The target was SKP1-like protein 1A from rose, a member of a family known as adaptors in SCF ubiquitin ligases. The site was a largely helical surface, bordered by loops, with hydrophobic side chains set among polar and charged ones. The binder was a nanobody of 117 residues.

The target sequence: MSIVFKLKSSDNETFEVEEAAALLSETIKSSSSTEITVPNVKAEILGKVVEWCNKHAESEGTKDQLIKEWDAEFVSVDQHVLFKLITAADYLQIKELVDQLTQRVGDMIKAKTFKTVEMTYPMFNVEREVQEELKSLGF

The starting nanobody: EVQLVESGGGLVQPGGSLRLSCVGSGRTISDYNVGWYRQAPGQEPEFLARIFPGGFTFYADSVKGRFTISRDLAKSTVYLQMDYLKPEDTAVYYCNAFSTELDDDAWGQGTQVTVSS

Here is the predicted structure of the unmutated complex.
């Protein structure tokens, strides 16, 4: 008989997680409760973290190449989803997951695929265009 | 929604230090991801650092070791401590707050930092 943990999202969805996967979280490991509420994390994101934990619990001692390919697909999400995942992984203190997510952010920055402000803050776009026009005029 | 105001910019000599502040109002910043960005004339905006609701910090490689992000939740303020400043750090610095709950973000209007001898 295995211990089952209940993780509750900030929008009150509950995820049942087997002990091996749950104990990948240092926060759960240090808890005196089998029911943990994860603040600031909605169900979609908590579900992704649980999926990562399940995958990594089942793959202990298995082929490293397959897990690496799975992890690469897991982090292939947009940057706001990455920020939400980092929020969850940090609360749960899942260091390996935090490291993977922040590596992905760093890779996006290097590849210049990290969307900064151009999509959500038009002031940056206008200022850049004005500066380039001034530069072309010799200012 | 949250409203952000940056301050602490100014003129500093190379090798000097500044601390920028990003003050949030309207809502507490405790549940927000808060990040710092900068834009120099004629350049694309550059990500610098971000602090997450649980206190985790992440830095761009270009500023790691010189810049430190921190916060004072009682004051609803996030700081960017900038040390060993170089002329290439000259830019307008902006803070951004992203709420995972509200799925929205806010930007400040920026503060100018000029590093010049």
């Amino acid at each position: 008989m295995s211990i089952v943990f209940k993780l509750k999202s900030s929008d009150n969805e509950t995820f049942e997680v087997e002990e091996a996967a749950a104990l990948l979280s240092e926060t759960i490991k240090s808890s005196s409760s089998t029911e943990i509420t994860v603040p600031n994390v909605k169900a979609e994101i908590l579900g992704k973290v649980v999926e990562w934990c399940n995958k990594h619990a089942e793959s202990e001692g298995t082929k490293d190449q397959l897990i690496k390919e799975w992890d690469a697909e897991f982090v292939s999400v947009d940057q706001h989803v990455l920020f939400k995942l980092i929020t969850a992984a940090d609360y749960l203190q899942i260091k390996e997951l935090v490291d993977q997510l922040t590596q992905r952010v760093g890779d996006m920055i290097k590849a210049k695929t990290f969307k900064t402000v151009e999509m959500t803050y038009p002031m940056f776009n206008v200022e850049r265009e004005v500066q380039e026009e001034l530069k072309s005029l010799g200012f | 929604e949250v409203q952000l105001v940056e301050s602490g910019g100014g003129l500093v000599q190379p090798g000097g230090s500044l601390r920028l502040s990003c003050v949030g109002s309207g809502r507490t910043i405790s549940d927000y991801n808060v990040g710092w960005y900068r834009q120099a004339p004629g350049q694309e905006p550059e990500f610098l650092a971000r602090i997450f609701p649980g206190g985790f910090t992440f830095y761009a490689d270009s500023v790691k070791g010189r810049f430190t992000i921190s916060r004072d939740l009682a004051k609803s303020t996030v700081y960017l401590q900038m040390d060993y400043l170089k002329p290439e750090d000259t830019a307008v610095y902006y803070c951004n707050a992203f709420s995972t709950e509200l799925d929205d973000d806010a930007w400040g209007q920026g503060t100018q930092v000029t590093v010049s001898s």

Numbering runs straight along each chain and follows no antibody scheme. All the structures and outcomes here came from computation, and none was measured in an experiment.

At the start, the nanobody's CDR2 lay across the target's helical stretch from F83 to V105. CDR3 covered the target's H80 and K84 and reached the loop around N40, while framework residues met the target's I109, F114 and F124. Each variant was built on the baseline, meaning the best design so far, and compared with it.

## Variant 1: E101S

We begin in CDR3, where E101 hydrogen-bonded to the target's S10 and the backbone of V41, lay against N40, and bonded through its own backbone to K42. E101S was predicted to bind more weakly, so the baseline stood. Serine kept only the backbone bond, and framework Y37 lost the target's T116. Serine was probably too short to replace glutamate's reach into these loops.

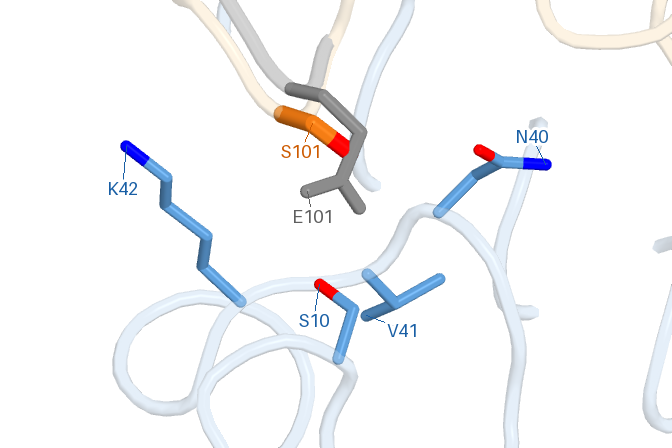
E101S beside the target's S10, N40, V41 and K42, with the old side chain gray, the new one orange and target residues blue. Throughout, dashed lines are the polar contacts of just the one model drawn; the text follows the consensus of the predictions, so the two can differ.

## Variant 2: G54R + F56L + F58I

All three mutations fell in CDR2. G54 grazed the target's D90, F56 rested on I86, D90, V98 and T102, and F58 covered T102 and V105. The result was a predicted gain, and this became the baseline.

R54 formed a salt bridge with the target's D90 and leaned on Y91, while L56 kept D90 and I58 kept T102. The nanobody shifted, losing the hydrogen bond from its N33 to the target's T87 and the Y37 contact, but also easing its E44 away from the target's like-charged E118. The new charge pair may have helped, though no mutation can be credited alone.

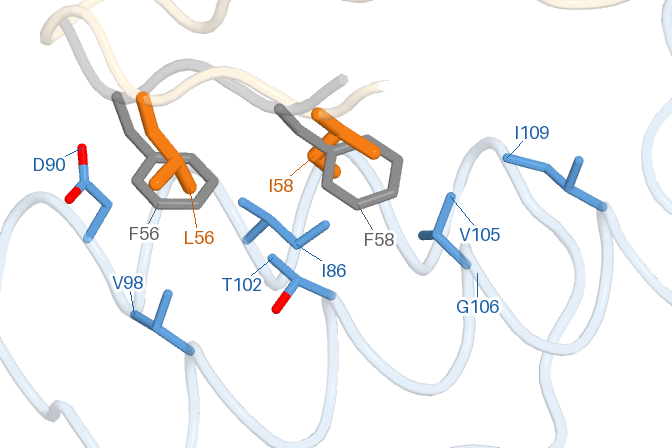
F56L and F58I with the target's I86, D90, V98, T102 and V105.

## Variant 3: F52Q + I58G + E101I

In CDR2, F52 sat on the target's F83 and I86, and I58 on T102. In CDR3, E101 engaged the target's S10, N40 and K42. This variant was predicted to bind far more weakly and was dropped. It could not be placed reliably, so there were no new contacts to read. Removing hydrophobic cover and a hydrogen-bonding side chain together may have cost too much.

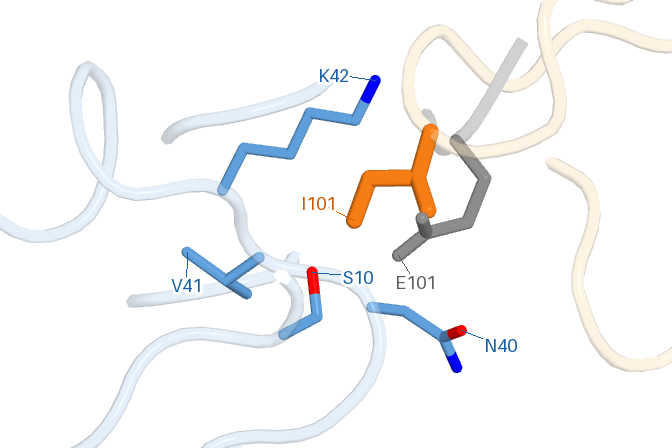
E101I near the target's S10, N40, V41 and K42, laid onto the baseline's pose.

## Variant 4: R54Q + I58F + T100R

R54 paired with the target's D90, and I58 touched T102. T100, in CDR3, bonded to the backbone of the target's N40 and lay against K84. A large predicted loss left the baseline unchanged, and the binding geometry was uncertain. Glutamine could not form a salt bridge, and arginine at 100 may have crowded or repelled the target's K84.

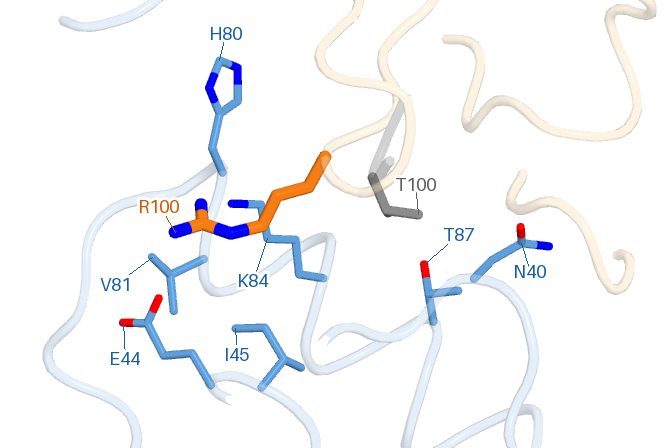
T100R near the target's N40, H80, K84 and T87, laid onto the baseline's pose.

## Variant 5: D31Q + P53Y + N96Y

D31, in CDR1, hydrogen-bonded to the target's N40. P53, in CDR2, rested against the target's T87, and N96, in CDR3, had no lasting contact. Predicted binding was much weaker, and the variant was set aside without a dependable model. Trading a compact proline for tyrosine could have disturbed CDR2, but the other mutations remained suspects.

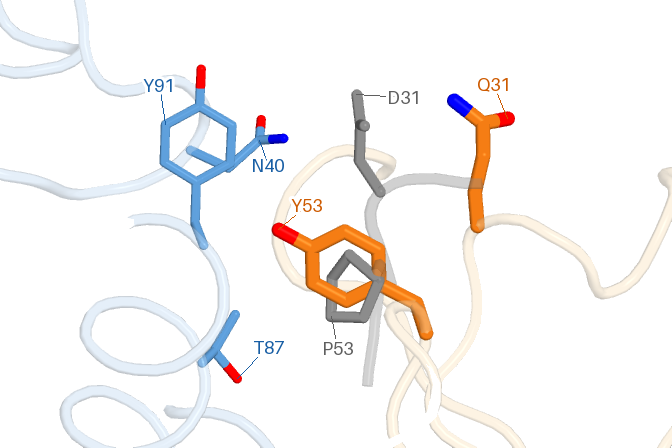
P53Y and D31Q with the target's N40, T87 and Y91.

## Variant 6: D31Y + E101L + D104F

D31 and E101 both met the target's N40, and E101 also bonded to S10 and K42. D104, in CDR3, had no regular partner. Here the predicted loss was large, and the baseline held. The nanobody moved, neither new aromatic side chain found a consistent contact, and L101 kept just the backbone bond to the target's K42. These polar loops seemed to offer little to bulky hydrophobic groups.

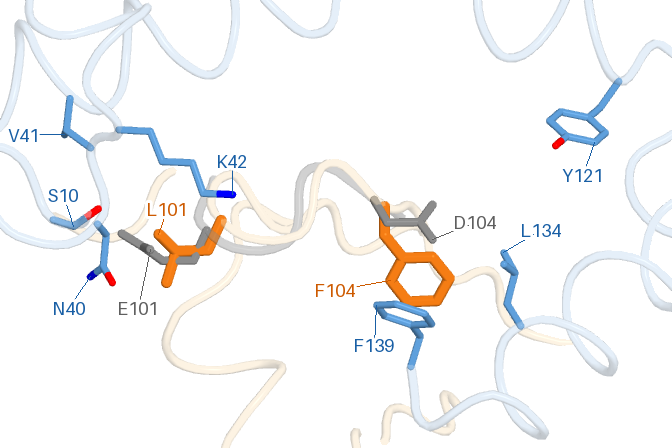
E101L and D104F, with target residues including S10, N40, V41 and K42.

## Variant 7: N33T + T100G

N33, in CDR1, by now only brushed the target's F83 and T87. T100 bonded to the backbone of the target's N40 and touched K84. The pair was predicted to bind more tightly and was carried forward.

T33 settled against the target's F83, whereas G100 gave up the hydrogen bond and scarcely reached K84. Threonine's methyl group may have suited the aromatic ring, or glycine may have let CDR3 relax. Notice that losing a hydrogen bond did not rule out a predicted gain.

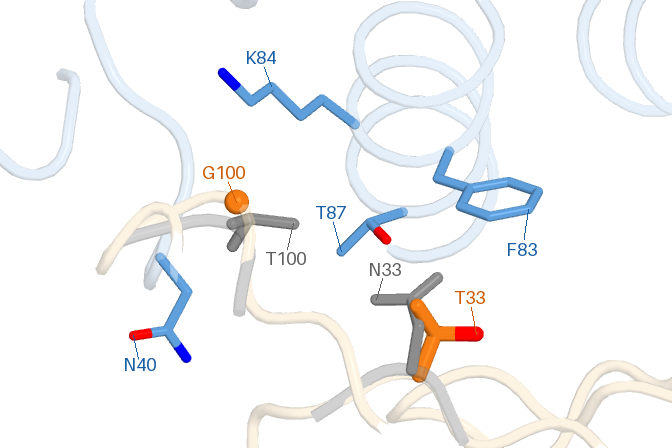
T100G and N33T with the target's N40, F83, K84 and T87.

## Variant 8: L56F + F98V

L56 touched the target's D90 and V98, while F98, in CDR3, lay across H80, F83 and K84. This variant was predicted to bind more weakly and was not kept. The restored F56 reached the target's I86, V98 and T102, but V98 of the nanobody met only H80, and T33 lost F83. Valine may have been too short to cover that patch, although its effect was not isolated.

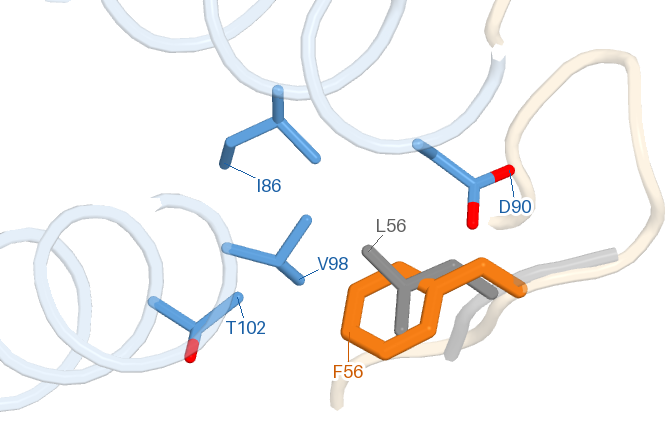
L56F with the target's I86, D90, V98 and T102.

## Variant 9: R54Q + G100T

R54 held the target's D90 through a salt bridge and a bond to its backbone, and also lay on Y91. G100 just skimmed the target's K84. The outcome was a large predicted loss with no trustworthy placement, so the baseline remained. Earlier baselines had tolerated T100, which cast suspicion on losing the arginine, but threonine had not been tested on its own alongside T33.

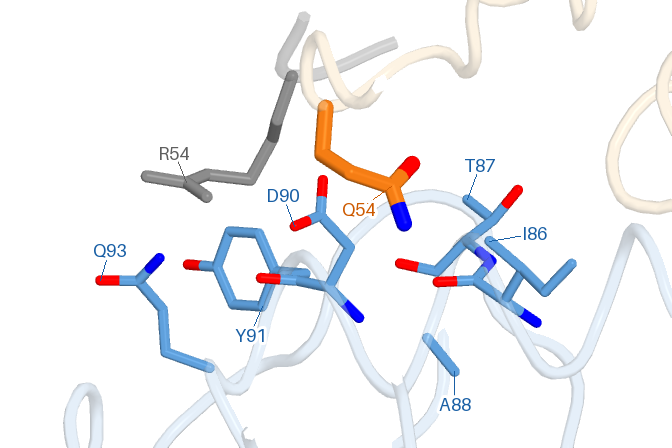
R54Q near the target's T87, D90, Y91 and Q93, laid onto the baseline's pose.

## Variant 10: D31Q + T33R + G100D

D31 bonded to the target's N40, T33 rested on F83, and G100 lay at the edge of K84. Binding was predicted to be far weaker, and the mutations were discarded. No clear arrangement emerged. Every replacement was larger and two added charges, which may have overloaded the area around the target's F83 and K84.

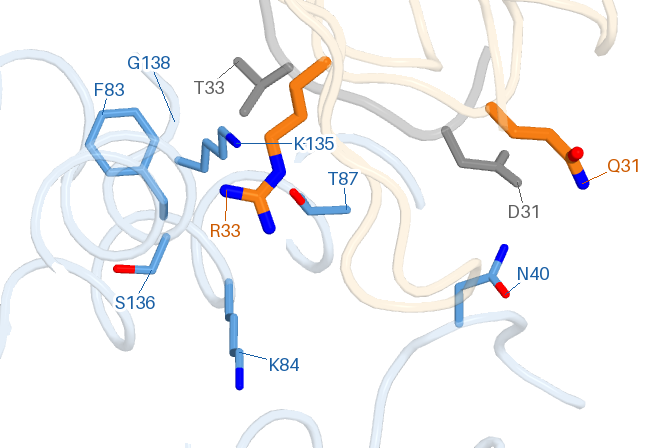
T33R and D31Q with the target's N40, F83, K84 and T87.

## Variant 11: L56I

This mutation exchanged L56, which touched the target's D90 and V98, for its isomer. It gave a predicted loss, and leucine stayed. I56 met the same residues, while the nanobody shifted and framework P45 picked up the target's V117. The contacts did not explain the result, though branching closer to the backbone may have fitted less well.

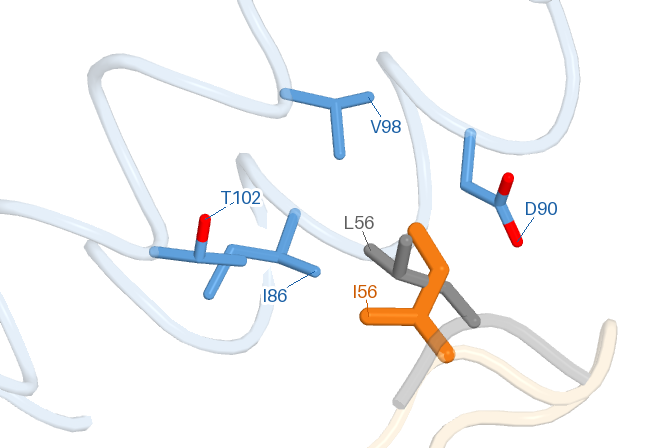
L56I with the target's I86, D90, V98 and T102.

## Variant 12: D31T

Back in CDR1, D31 both touched and hydrogen-bonded to the target's N40. With threonine, predicted binding was about the same, and the baseline kept aspartate. T31 still lay against the target's N40 but without the hydrogen bond, suggesting that this bond contributed little.

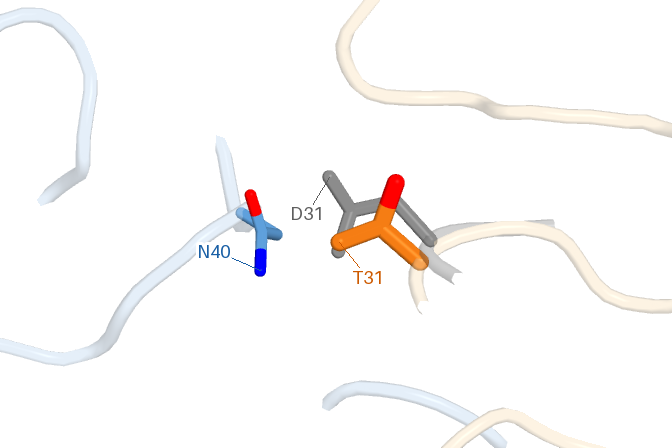
D31T beside the target's N40.

## Variant 13: L56N + F98D

L56 met the target's D90 and V98, and F98 covered H80, F83 and K84. The prediction was much weaker binding, so neither mutation was retained. The complex could not be modelled with confidence. Polar groups are costly to bury without good partners, and the nearby K84 of the target evidently did not rescue this combination.

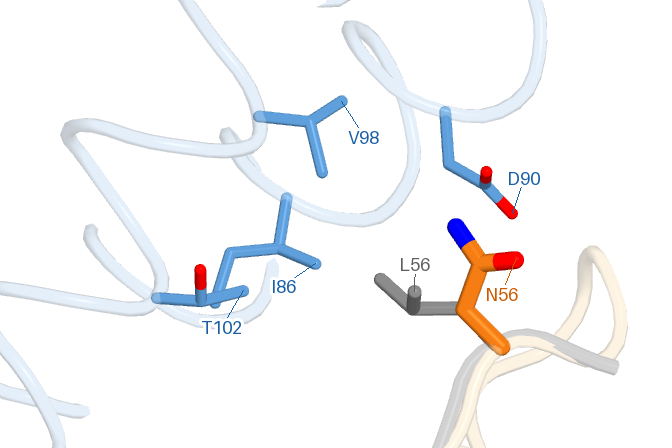
L56N near the target's I86, D90, V98 and T102, laid onto the baseline's pose.

## Variant 14: D31N + F52Y

D31 bonded to the target's N40, and F52 lay on F83 and I86. These conservative mutations brought a large predicted loss and were dropped, with the nanobody's position left in doubt. Since position 31 had accepted threonine, the likelier cause was tyrosine's hydroxyl entering a hydrophobic patch, though F52Y was never tried alone.

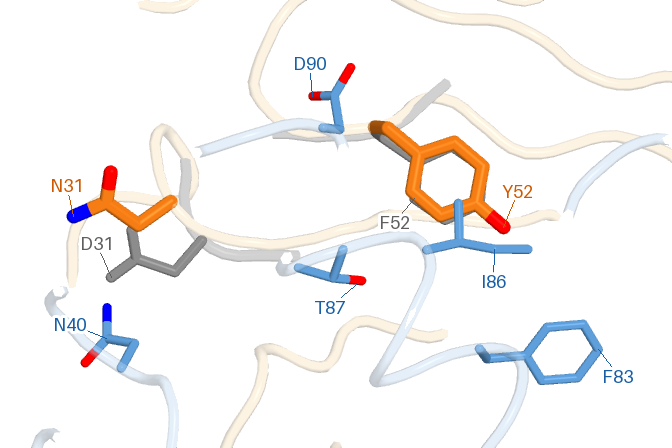
F52Y and D31N with the target's N40, F83, I86, T87 and D90.

## Variant 15: F52A + R54Y + D103E

F52 covered the target's F83 and I86, R54 engaged D90 and Y91, and D103, in CDR3, formed a salt bridge with K84. This variant was predicted to bind far more weakly, leaving the baseline in place. It yielded no reliable structure. Alanine plausibly left a gap over the hydrophobic patch, while tyrosine could not supply arginine's charge.

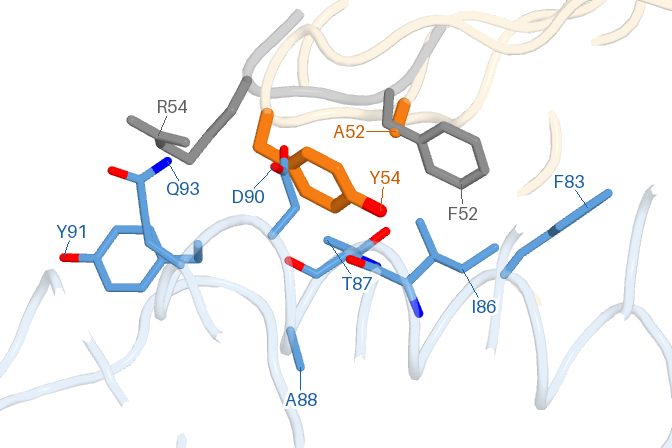
R54Y and F52A near the target's F83, I86, D90 and Y91, laid onto the baseline's pose.

## Variant 16: F98L

In CDR3, the ring of F98 spanned the target's H80, F83 and K84. With leucine there, the nanobody was predicted to bind more tightly, and this became the baseline.

L98 kept the same partners, and the backbone of the nanobody's L102 gained a hydrogen bond to the target's K84. Meanwhile, T33 lost the target's F83 and D103 lost its salt bridge. Leucine may have been long enough to cover the patch, unlike valine, yet compact enough to let CDR3 settle differently.

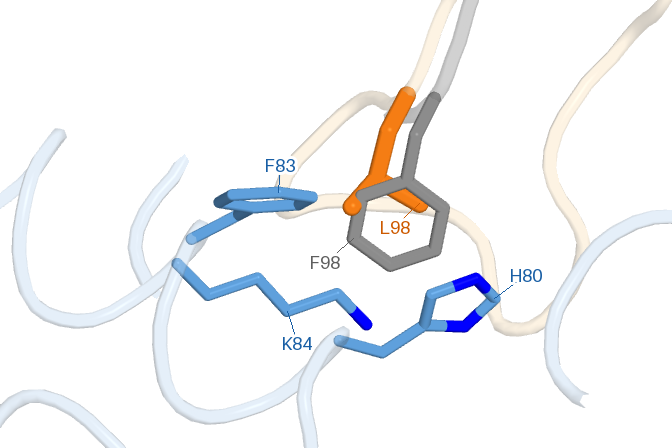
F98L with the target's H80, F83 and K84.

## What this target wants

The best design overall was variant 16, carrying N33T + G54R + F56L + F58I + F98L + T100G. It had a confidently modelled interface and was predicted to bind far more tightly than the starting nanobody.

Its sequence: EVQLVESGGGLVQPGGSLRLSCVGSGRTISDYTVGWYRQAPGQEPEFLARIFPRGLTIYADSVKGRFTISRDLAKSTVYLQMDYLKPEDTAVYYCNALSGELDDDAWGQGTQVTVSS

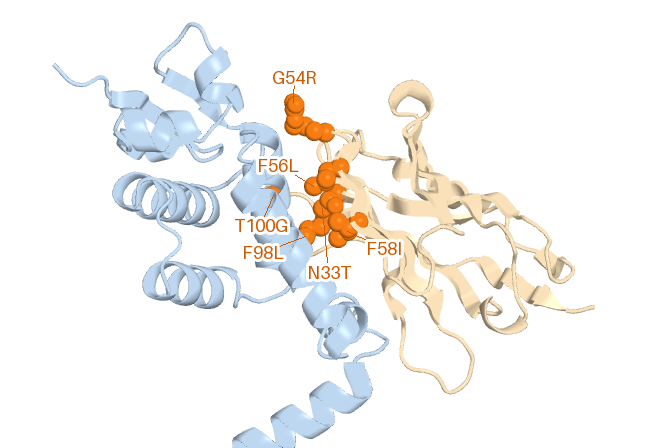
The final complex, with the target pale blue, the nanobody pale orange and the side chains that differ from the start as orange spheres.

So what did the predictions favor? Over the helices, they favored well-fitted hydrophobic side chains: F52 on the target's F83, I86 and T87, and L98 on H80, F83 and K84. Single mutations favored leucine over phenylalanine at 98 and over isoleucine at 56. I58 covered the target's T102 and V105, and the untested framework residues F47 and Y94 covered I109, F114 and F124.

At the polar edges, they favored glutamate at 101, reaching the target's S10 and N40, and arginine at 54, beside D90 and Y91, although the final model showed no salt bridge there. Threonine at 33 and glycine at 100 were favored as a pair, and position 31 accepted aspartate or threonine.

The predictions argued against shortening E101 to serine. Less certainly, because the mutations came in groups, they argued against replacing F52 or R54, making 56 or 98 polar, making 101 hydrophobic, and putting bulk or charge at 33 and 100.